The target was a bacterial HTH asnC-type domain-containing protein.

Target sequence: MGLLVKLDALDVRILETLQNNGKLSNVDLAKIVGLSPSPCLARVKALEGQGLISRYVALLDPEVLGRLMSVFIQVRLERQAVEQLGVFENAVAGFPEVMECYLMTGEADYMLRVIVPNLGALQQFIERLSRIEGVANIRSSFALKQVKYNTAYPVRDITKWNSK

Starting minibinder sequence: MEHERYRFGGLEIDWWKNPETGTHRIEVTIYLGNLEITFDLMIDDDDDENKDLLREFFEMAYNVYESLEEDYREEERRR

Here is the predicted structure of the unmutated complex.
Amino acid sequence: MGLLVKLDALDVRILETLQNNGKLSNVDLAKIVGLSPSPCLARVKALEGQGLISRYVALLDPEVLGRLMSVFIQVRLERQAVEQLGVFENAVAGFPEVMECYLMTGEADYMLRVIVPNLGALQQFIERLSRIEGVANIRSSFALKQVKYNTAYPVRDITKWNSK
Amino acid sequence: MEHERYRFGGLEIDWWKNPETGTHRIEVTIYLGNLEITFDLMIDDDDDENKDLLREFFEMAYNVYESLEEDYREEERRR
Repeated sequence: MGLLVKLDALDVRILETLQNNGKLSNVDLAKIVGLSPSPCLARVKALEGQGLISRYVALLDPEVLGRLMSVFIQVRLERQAVEQLGVFENAVAGFPEVMECYLMTGEADYMLRVIVPNLGALQQFIERLSRIEGVANIRSSFALKQVKYNTAYPVRDITKWNSK
Repeated sequence: MEHERYRFGGLEIDWWKNPETGTHRIEVTIYLGNLEITFDLMIDDDDDENKDLLREFFEMAYNVYESLEEDYREEERRR
């Protein structure tokens, strides 16, 4: 099964451009992709209406926010019953330090990416995480270096995967 | 790869040194009943701030152990 929506080359250029700078005016976007402003706007509105563009956000520079540590945490529950999963997920949803949380295949049940300013904050976070009912194993590893962080999906490549 | 293991109360410390790169990997594991918590740290030989970081890392792990050990003992008394 390919993409739910067919994208032409101009749609792909719009998506690639907006993923890297969503604050562009429609006039500037149109110039970049080779369209007049009216048809460019129509395409953007269609992409929004179809749900391919879900929302617009600002990305912050964490260096300006101070020294933040990324910690990757693997969690295993005593039992993988639906109720235990729900208890964990509800608790984690309330933790602002948790940037990402994935239910995983493999030995760990969850993988979290957590942001803290220092080891004291990590201490307090791990204490809270440990007290969630059903938690059996926690493994914390520091991210030593962010080698790559990319919010833009490679839309051109993805469309090629479906055409082969 | 050189490996040493230390035990201190409810903590288990595993220390690996890679002689080719000069890097160290340190794991501190806490065991309390069925609960197991591991912290990982990696450092290099030539980093002047390693001593302070190591102290803070072990203090953090010990403080977690101490806090949770109190909870574990209270639950055991109730059984």

Every structure and outcome described here was computed, and none rests on a binding measurement.

## Round 1: The fourth strand

E36Y/I37S/T38S/D40M altered the binder's fourth strand, where Glu36, Thr38 and Asp40 made backbone hydrogen bonds with the target's Ala136, Ile138 and Ser140. Ile37 lay against the target's Ile126 and Ile138, while Thr38 touched its Arg139 and Asp40 formed a salt bridge with that arginine.

The combination was predicted to be severely damaging. The backbone pairing survived and Tyr36 added a hydrogen bond to Arg139, but Ser37 hardly reached the isoleucines, Ser38 no longer touched Arg139, and the salt bridge from position 40 vanished. Strand pairing alone was apparently not enough.

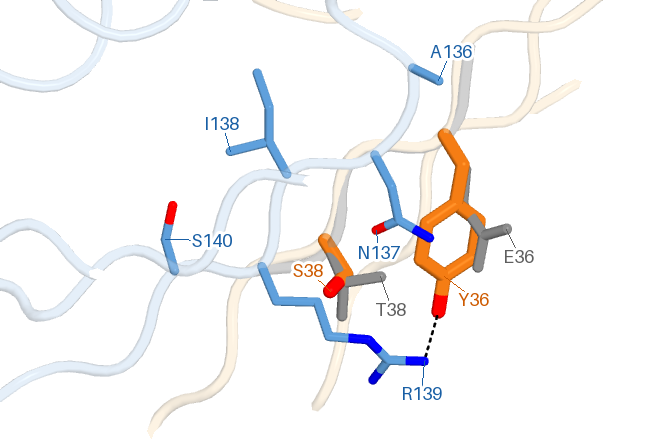
E36Y and T38S beside the target's Ala136 to Ser140, with old side chains gray, new ones orange and target residues blue. Dashes in these pictures mark polar contacts in a single prediction; the discussion ignores those that don't recur across predictions.

## Round 2: Charges near Arg139

R25E/D40H replaced the binder's Arg25, a third-strand residue near the similarly charged target Arg139, and Asp40, which engaged both Arg139 and Ser141.

This pair was predicted to be tolerated, and the starting design remained the incumbent. Glu25 found no lasting partner, and His40 kept only its backbone bond. Relief of repulsion may have offset the lost salt bridge, or that bridge may have mattered little.

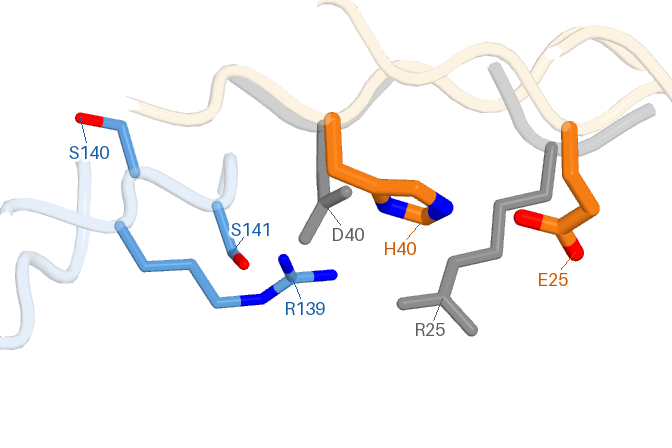
D40H and R25E near the target's Arg139, Ser140 and Ser141.

## Round 3: Positions 27 and 37

The binder's third-strand Glu27 formed another salt bridge with the target's Arg139, and Ile37 covered the target's Ile126 and Ile138. E27R/I37D changed both.

Severe damage was predicted. Arg27 now faced a positive charge, and Asp37, despite a hydrogen bond to the target's Ser130, lost Ile126. Burying a carboxylate beside hydrophobic side chains costs it its water, so either edit could have been responsible.

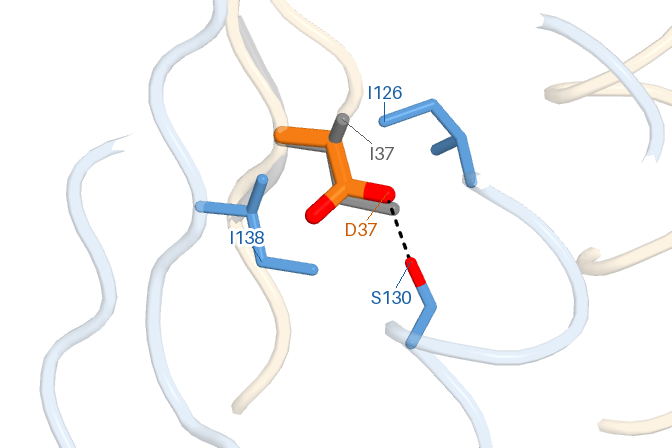
I37D with the target's Ile126, Ser130 and Ile138.

## Round 4: Three phenylalanines and a glutamine

L35F/E36Q/M60F/L68F spanned the binder's strand and helix. Leu35 had touched the target's Val135 and Ala136, beside the backbone-paired Glu36. On the helix, Met60 met the target's Leu119, Leu122 and Gln123, and Leu68 its Arg131.

The edits were predicted to be highly damaging. Each ring reached additional target residues, Phe60 extending to Phe142, and Gln36 touched Asn137. However, the binder's Leu41, Asn63 and Ser67 all lost contacts, suggesting that the added bulk disturbed the fit elsewhere.

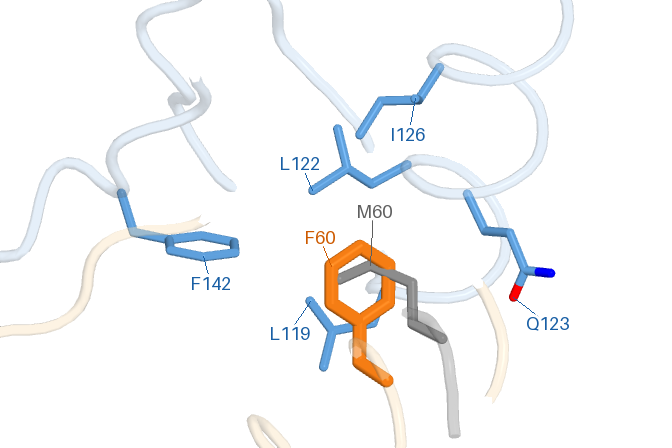
M60F among the target's Leu119, Leu122, Gln123, Ile126 and Phe142.

## Round 5: Two tyrosines

E27Y/D40Y replaced both binder carboxylates that paired with the target's Arg139.

The prediction was that this would be damaging. Tyr27 only grazed the arginine, and Tyr40 retained just its backbone bond to the target's Ser140. Aromatic rings can stack on arginine, but here they seemed a poor substitute for opposite charge.

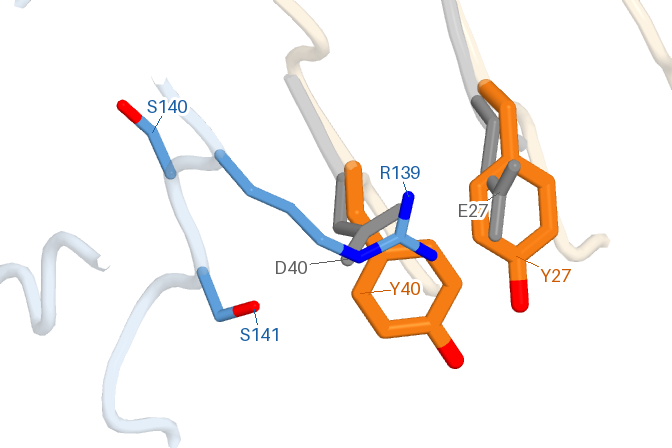
D40Y and E27Y near the target's Arg139, Ser140 and Ser141.

## Round 6: Thr38 and the helix face

In T38I/M60Q/V64T/D71Y, the binder gave up Thr38 beside the target's Arg139, Met60 against Leu119, Leu122 and Gln123, Val64 against Gln123, and Asp71 in a salt bridge with Arg131.

These changes were predicted to be severely damaging. Ile38 preserved the threonine's contacts, but Gln60 held only Leu119, Thr64 merely brushed the target, and Tyr71 touched Arg131 without a charge to pair with it. The more polar helix face and the lost bridge were plausible causes.

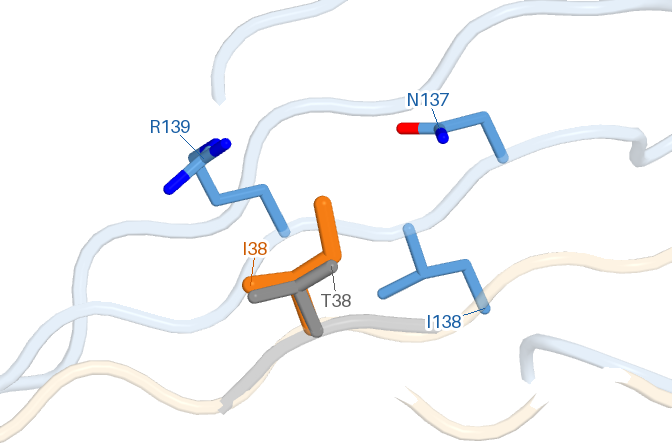
T38I beside the target's Asn137, Ile138 and Arg139.

## Round 7: Positions 36 and 53

E36K/L53F exchanged the binder's Glu36, bonded through its backbone to the target's Ala136 and Ile138, and the helix residue Leu53, which scarcely reached the target's Leu119.

The pair was predicted to be advantageous and became the incumbent. Lys36 kept the strand pairing and leaned on the target's Asn137, while Phe53 settled against Leu119 and Phe142. The ring probably filled space that leucine had left open, although neither edit was tried alone.

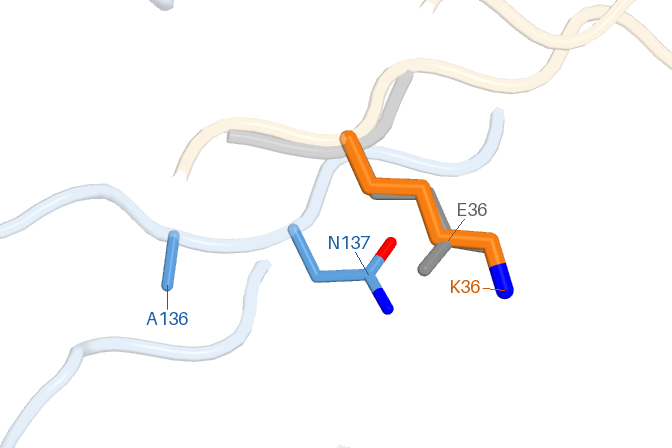
E36K next to the target's Ala136 and Asn137.

## Round 8: Loop, strand and helix

N34F/F39Y/N63Q/S67N began in a binder loop, where Asn34 skimmed the target's Glu78 and Ala136. Phe39 rested on the target's Ile126 and Ser140, Asn63 touched Gln123, and Ser67 hydrogen-bonded to Arg131.

The set was predicted to be damaging. Phe34 gained Glu78, Tyr39 and Gln63 kept their predecessors' partners, and Asn67 switched to Glu127. Yet the binder's Leu41 and Phe53 both lost the target's Phe142, perhaps because the added hydroxyl at 39 unsettled that hydrophobic cluster.

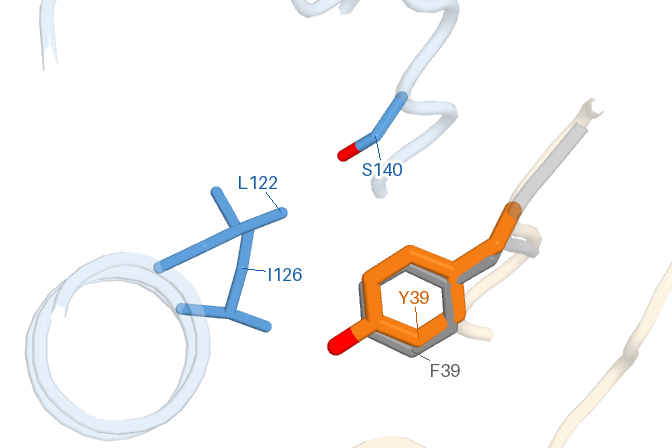
F39Y with the target's Leu122, Ile126 and Ser140.

## Round 9: Third strand and helix

T29N/L32I/V64I/D71E changed two third-strand binder residues with no persistent target contact, together with Val64, against the target's Gln123, and Asp71, paired with its Arg131.

Predicted to be advantageous, this design took over as the incumbent. Ile64 reached Ile126 as well as Gln123, Glu71 preserved the bridge, and Asn29 and Ile32 stayed out of the interface. Fuller hydrophobic coverage was a likely contributor, even though Lys36 lost its contact with Asn137 and Ser67 its bond to Arg131.

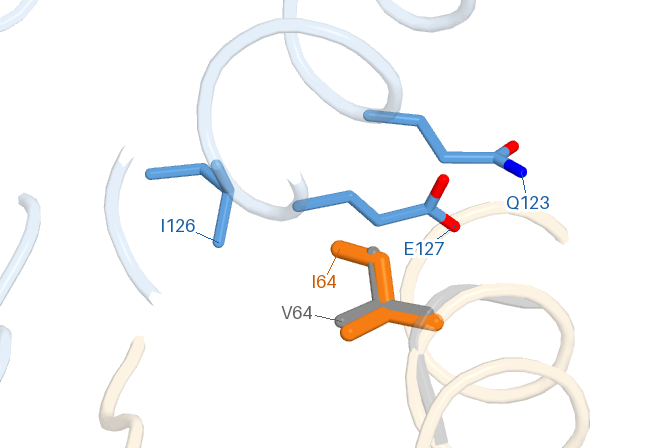
V64I beside the target's Gln123, Ile126 and Glu127.

## Round 10: Asp40 and three helix positions

D40N/F53M/L68W/E71D involved the binder's Asp40 and Glu71, bridged to the target's Arg139 and Arg131 respectively. Phe53 by now contacted the target's Met69, Leu119 and Phe142, whereas Leu68 only skirted Glu127, Ser130 and Arg131.

The result was predicted to be very damaging. Asn40 traded its salt bridge for hydrogen bonds, Trp68 engaged Ser130 and Arg131, and Asp71 kept its bridge. Met53, however, fell away from the target, and the binder's Glu49 lost a salt bridge to the target's Arg67. Loosening that end of the helix may have outweighed the gains.

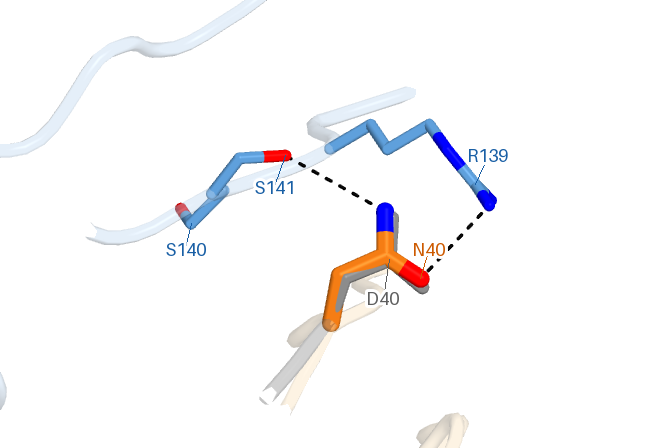
D40N near the target's Arg139, Ser140 and Ser141.

## Round 11: Two leucines and two glutamates

I37L/F39L/E49A/E56R replaced the binder's Ile37 and Phe39, which shared the target's Ile126, with Phe39 also reaching Ser140 and Phe142. It also removed Glu49, paired with the target's Arg67, and Glu56, at the fringe of Leu119.

This was predicted to be damaging. Leu37 retained only Ile138, Leu39 made just glancing contacts, Ala49 had no partner, and Arg56 stayed peripheral. Alongside the lost bridge, the thinner contacts suggested that shape mattered here as well as hydrophobicity.

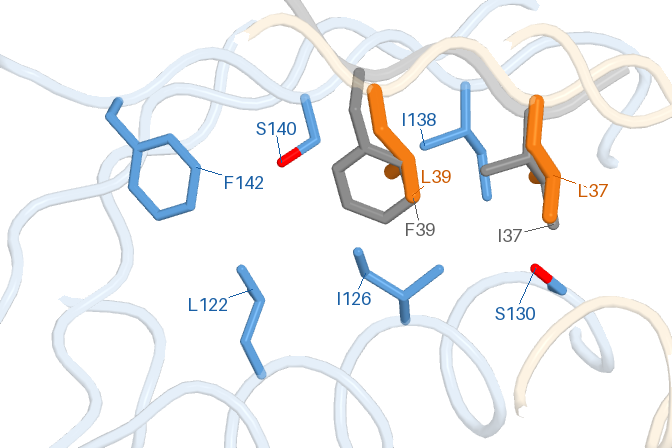
I37L and F39L with the target's Leu122, Ile126, Ser130, Ile138, Ser140 and Phe142.

## Round 12: Positions 27 and 53

E27K/F53M altered the binder's Glu27, paired with the target's Arg139, and Phe53, seated against its Met69, Leu119 and Phe142.

The two edits were predicted to be damaging. Lys27 put a positive charge near the arginine, Met53 only brushed Leu119, and the binder's Leu41 lost Phe142. Both charge repulsion and the missing ring echoed earlier rounds, but their shares could not be separated.

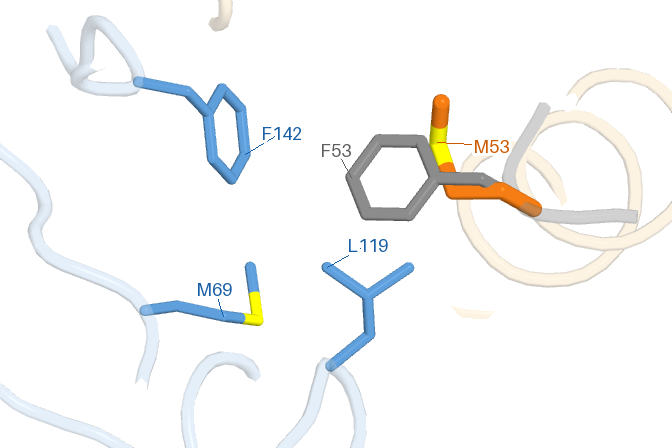
F53M near the target's Met69, Leu119 and Phe142.

## Round 13: Three asparagines and an alanine

K36N/E49N/F53A/L68N replaced the binder's backbone-paired Lys36, Glu49 opposite the target's Arg67, Phe53 in the cluster around the target's Phe142, and the lightly engaged Leu68.

Damage was again predicted. Asn36 and Asn68 hydrogen-bonded to the target's Asn137 and Ser130, but positions 49 and 53 disengaged, and Glu71 lost its bridge to Arg131. Exposed hydrogen bonds compete with water and probably could not repay those losses.

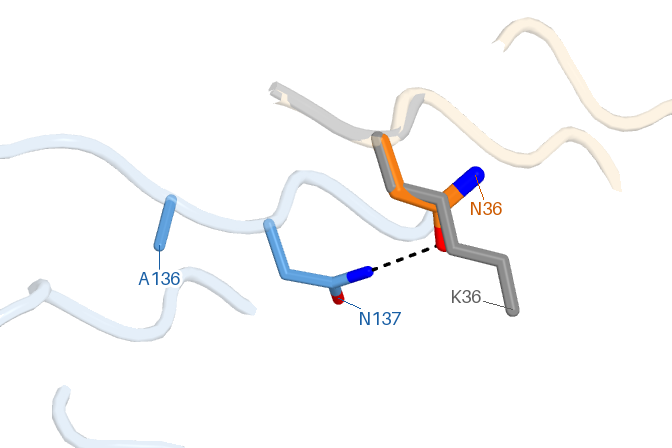
K36N next to the target's Ala136 and Asn137.

## Round 14: Positions 36 and 60

K36V/M60Y changed the binder's Lys36, whose contacts ran through its backbone, and Met60, which lay across the target's Leu119, Leu122 and Gln123.

The pair was predicted to be damaging. Val36 maintained the strand pairing, while Tyr60 touched the target's Gly120 in place of Leu122, and the bridge from Glu49 to Arg67 disappeared. A rigid ring may have fitted this site less well than flexible methionine.

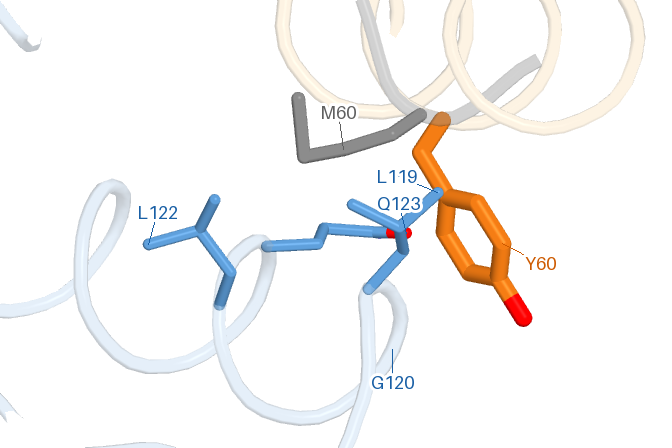
M60Y among the target's Leu119, Gly120, Leu122 and Gln123.

## Round 15: Positions 25 and 44

R25T/D44G removed the binder's Arg25 from the vicinity of the target's Arg139 and replaced Asp44, a fourth-strand residue without a regular target partner.

The edits were predicted to be tolerated, leaving the incumbent in place. Neither new residue engaged the target, so any repulsion from Arg25 was probably minor.

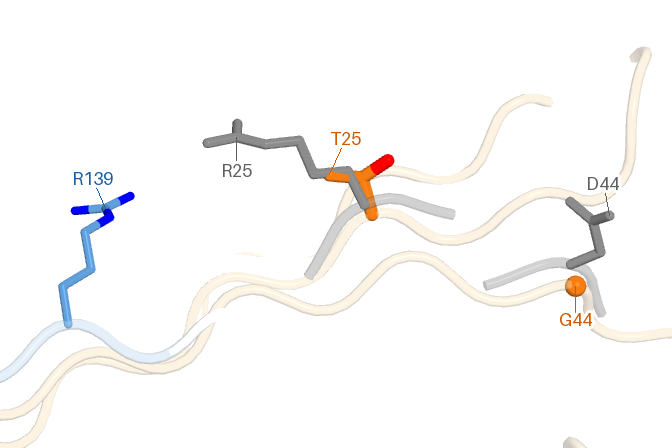
R25T and D44G, shown with the target's Arg139.

## What the predictions favored

The best design came from round 9 and carried T29N/L32I/E36K/L53F/V64I/D71E. It was predicted to be far better than the start, with a confidently modelled interface.

Final sequence: MEHERYRFGGLEIDWWKNPETGTHRIEVNIYIGNLKITFDLMIDDDDDENKDFLREFFEMAYNIYESLEEEYREEERRR

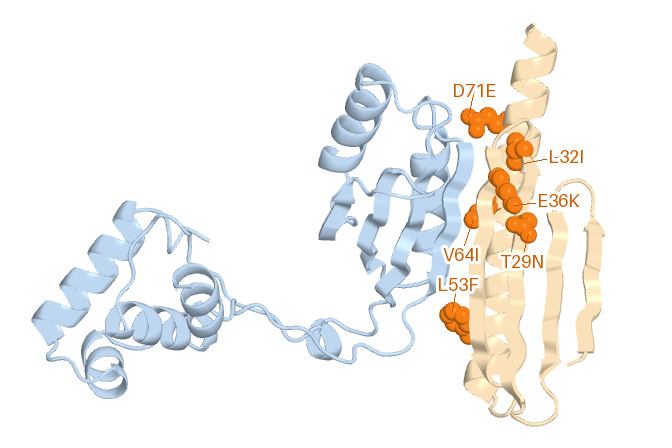
The whole final complex, with the target pale blue, the binder pale orange and side chains differing from the start as orange spheres.

The predictions favored a binder strand paired through positions 36, 38 and 40 with the target's Ala136, Ile138 and Ser140, backed by well-fitted hydrophobic side chains. On the strand, these were Leu35 against Val135 and Ala136, Ile37 and Phe39 around Ile126, and Leu41 against Phe142. On the helix, they were Phe53 and Phe57 at Phe142, Met60 across Leu119 and Leu122, and Ile64 against Gln123 and Ile126.

Around this core, the favored binder offered carboxylates to the target's arginines: Glu27 and Asp40 to Arg139, Glu49 to Arg67, and Glu71 to Arg131. Asp40 could be replaced when Arg25 also became glutamate, and positions 25 and 44 appeared permissive.

Because edits always came in groups, the warnings are inferences. The predictions disfavored designs with a positive charge at 27, a polar residue at 37, 60 or 64, no ring at 53, or a ring at 60 or 68. New peripheral hydrogen bonds never rescued a design that had lost its hydrophobic fit.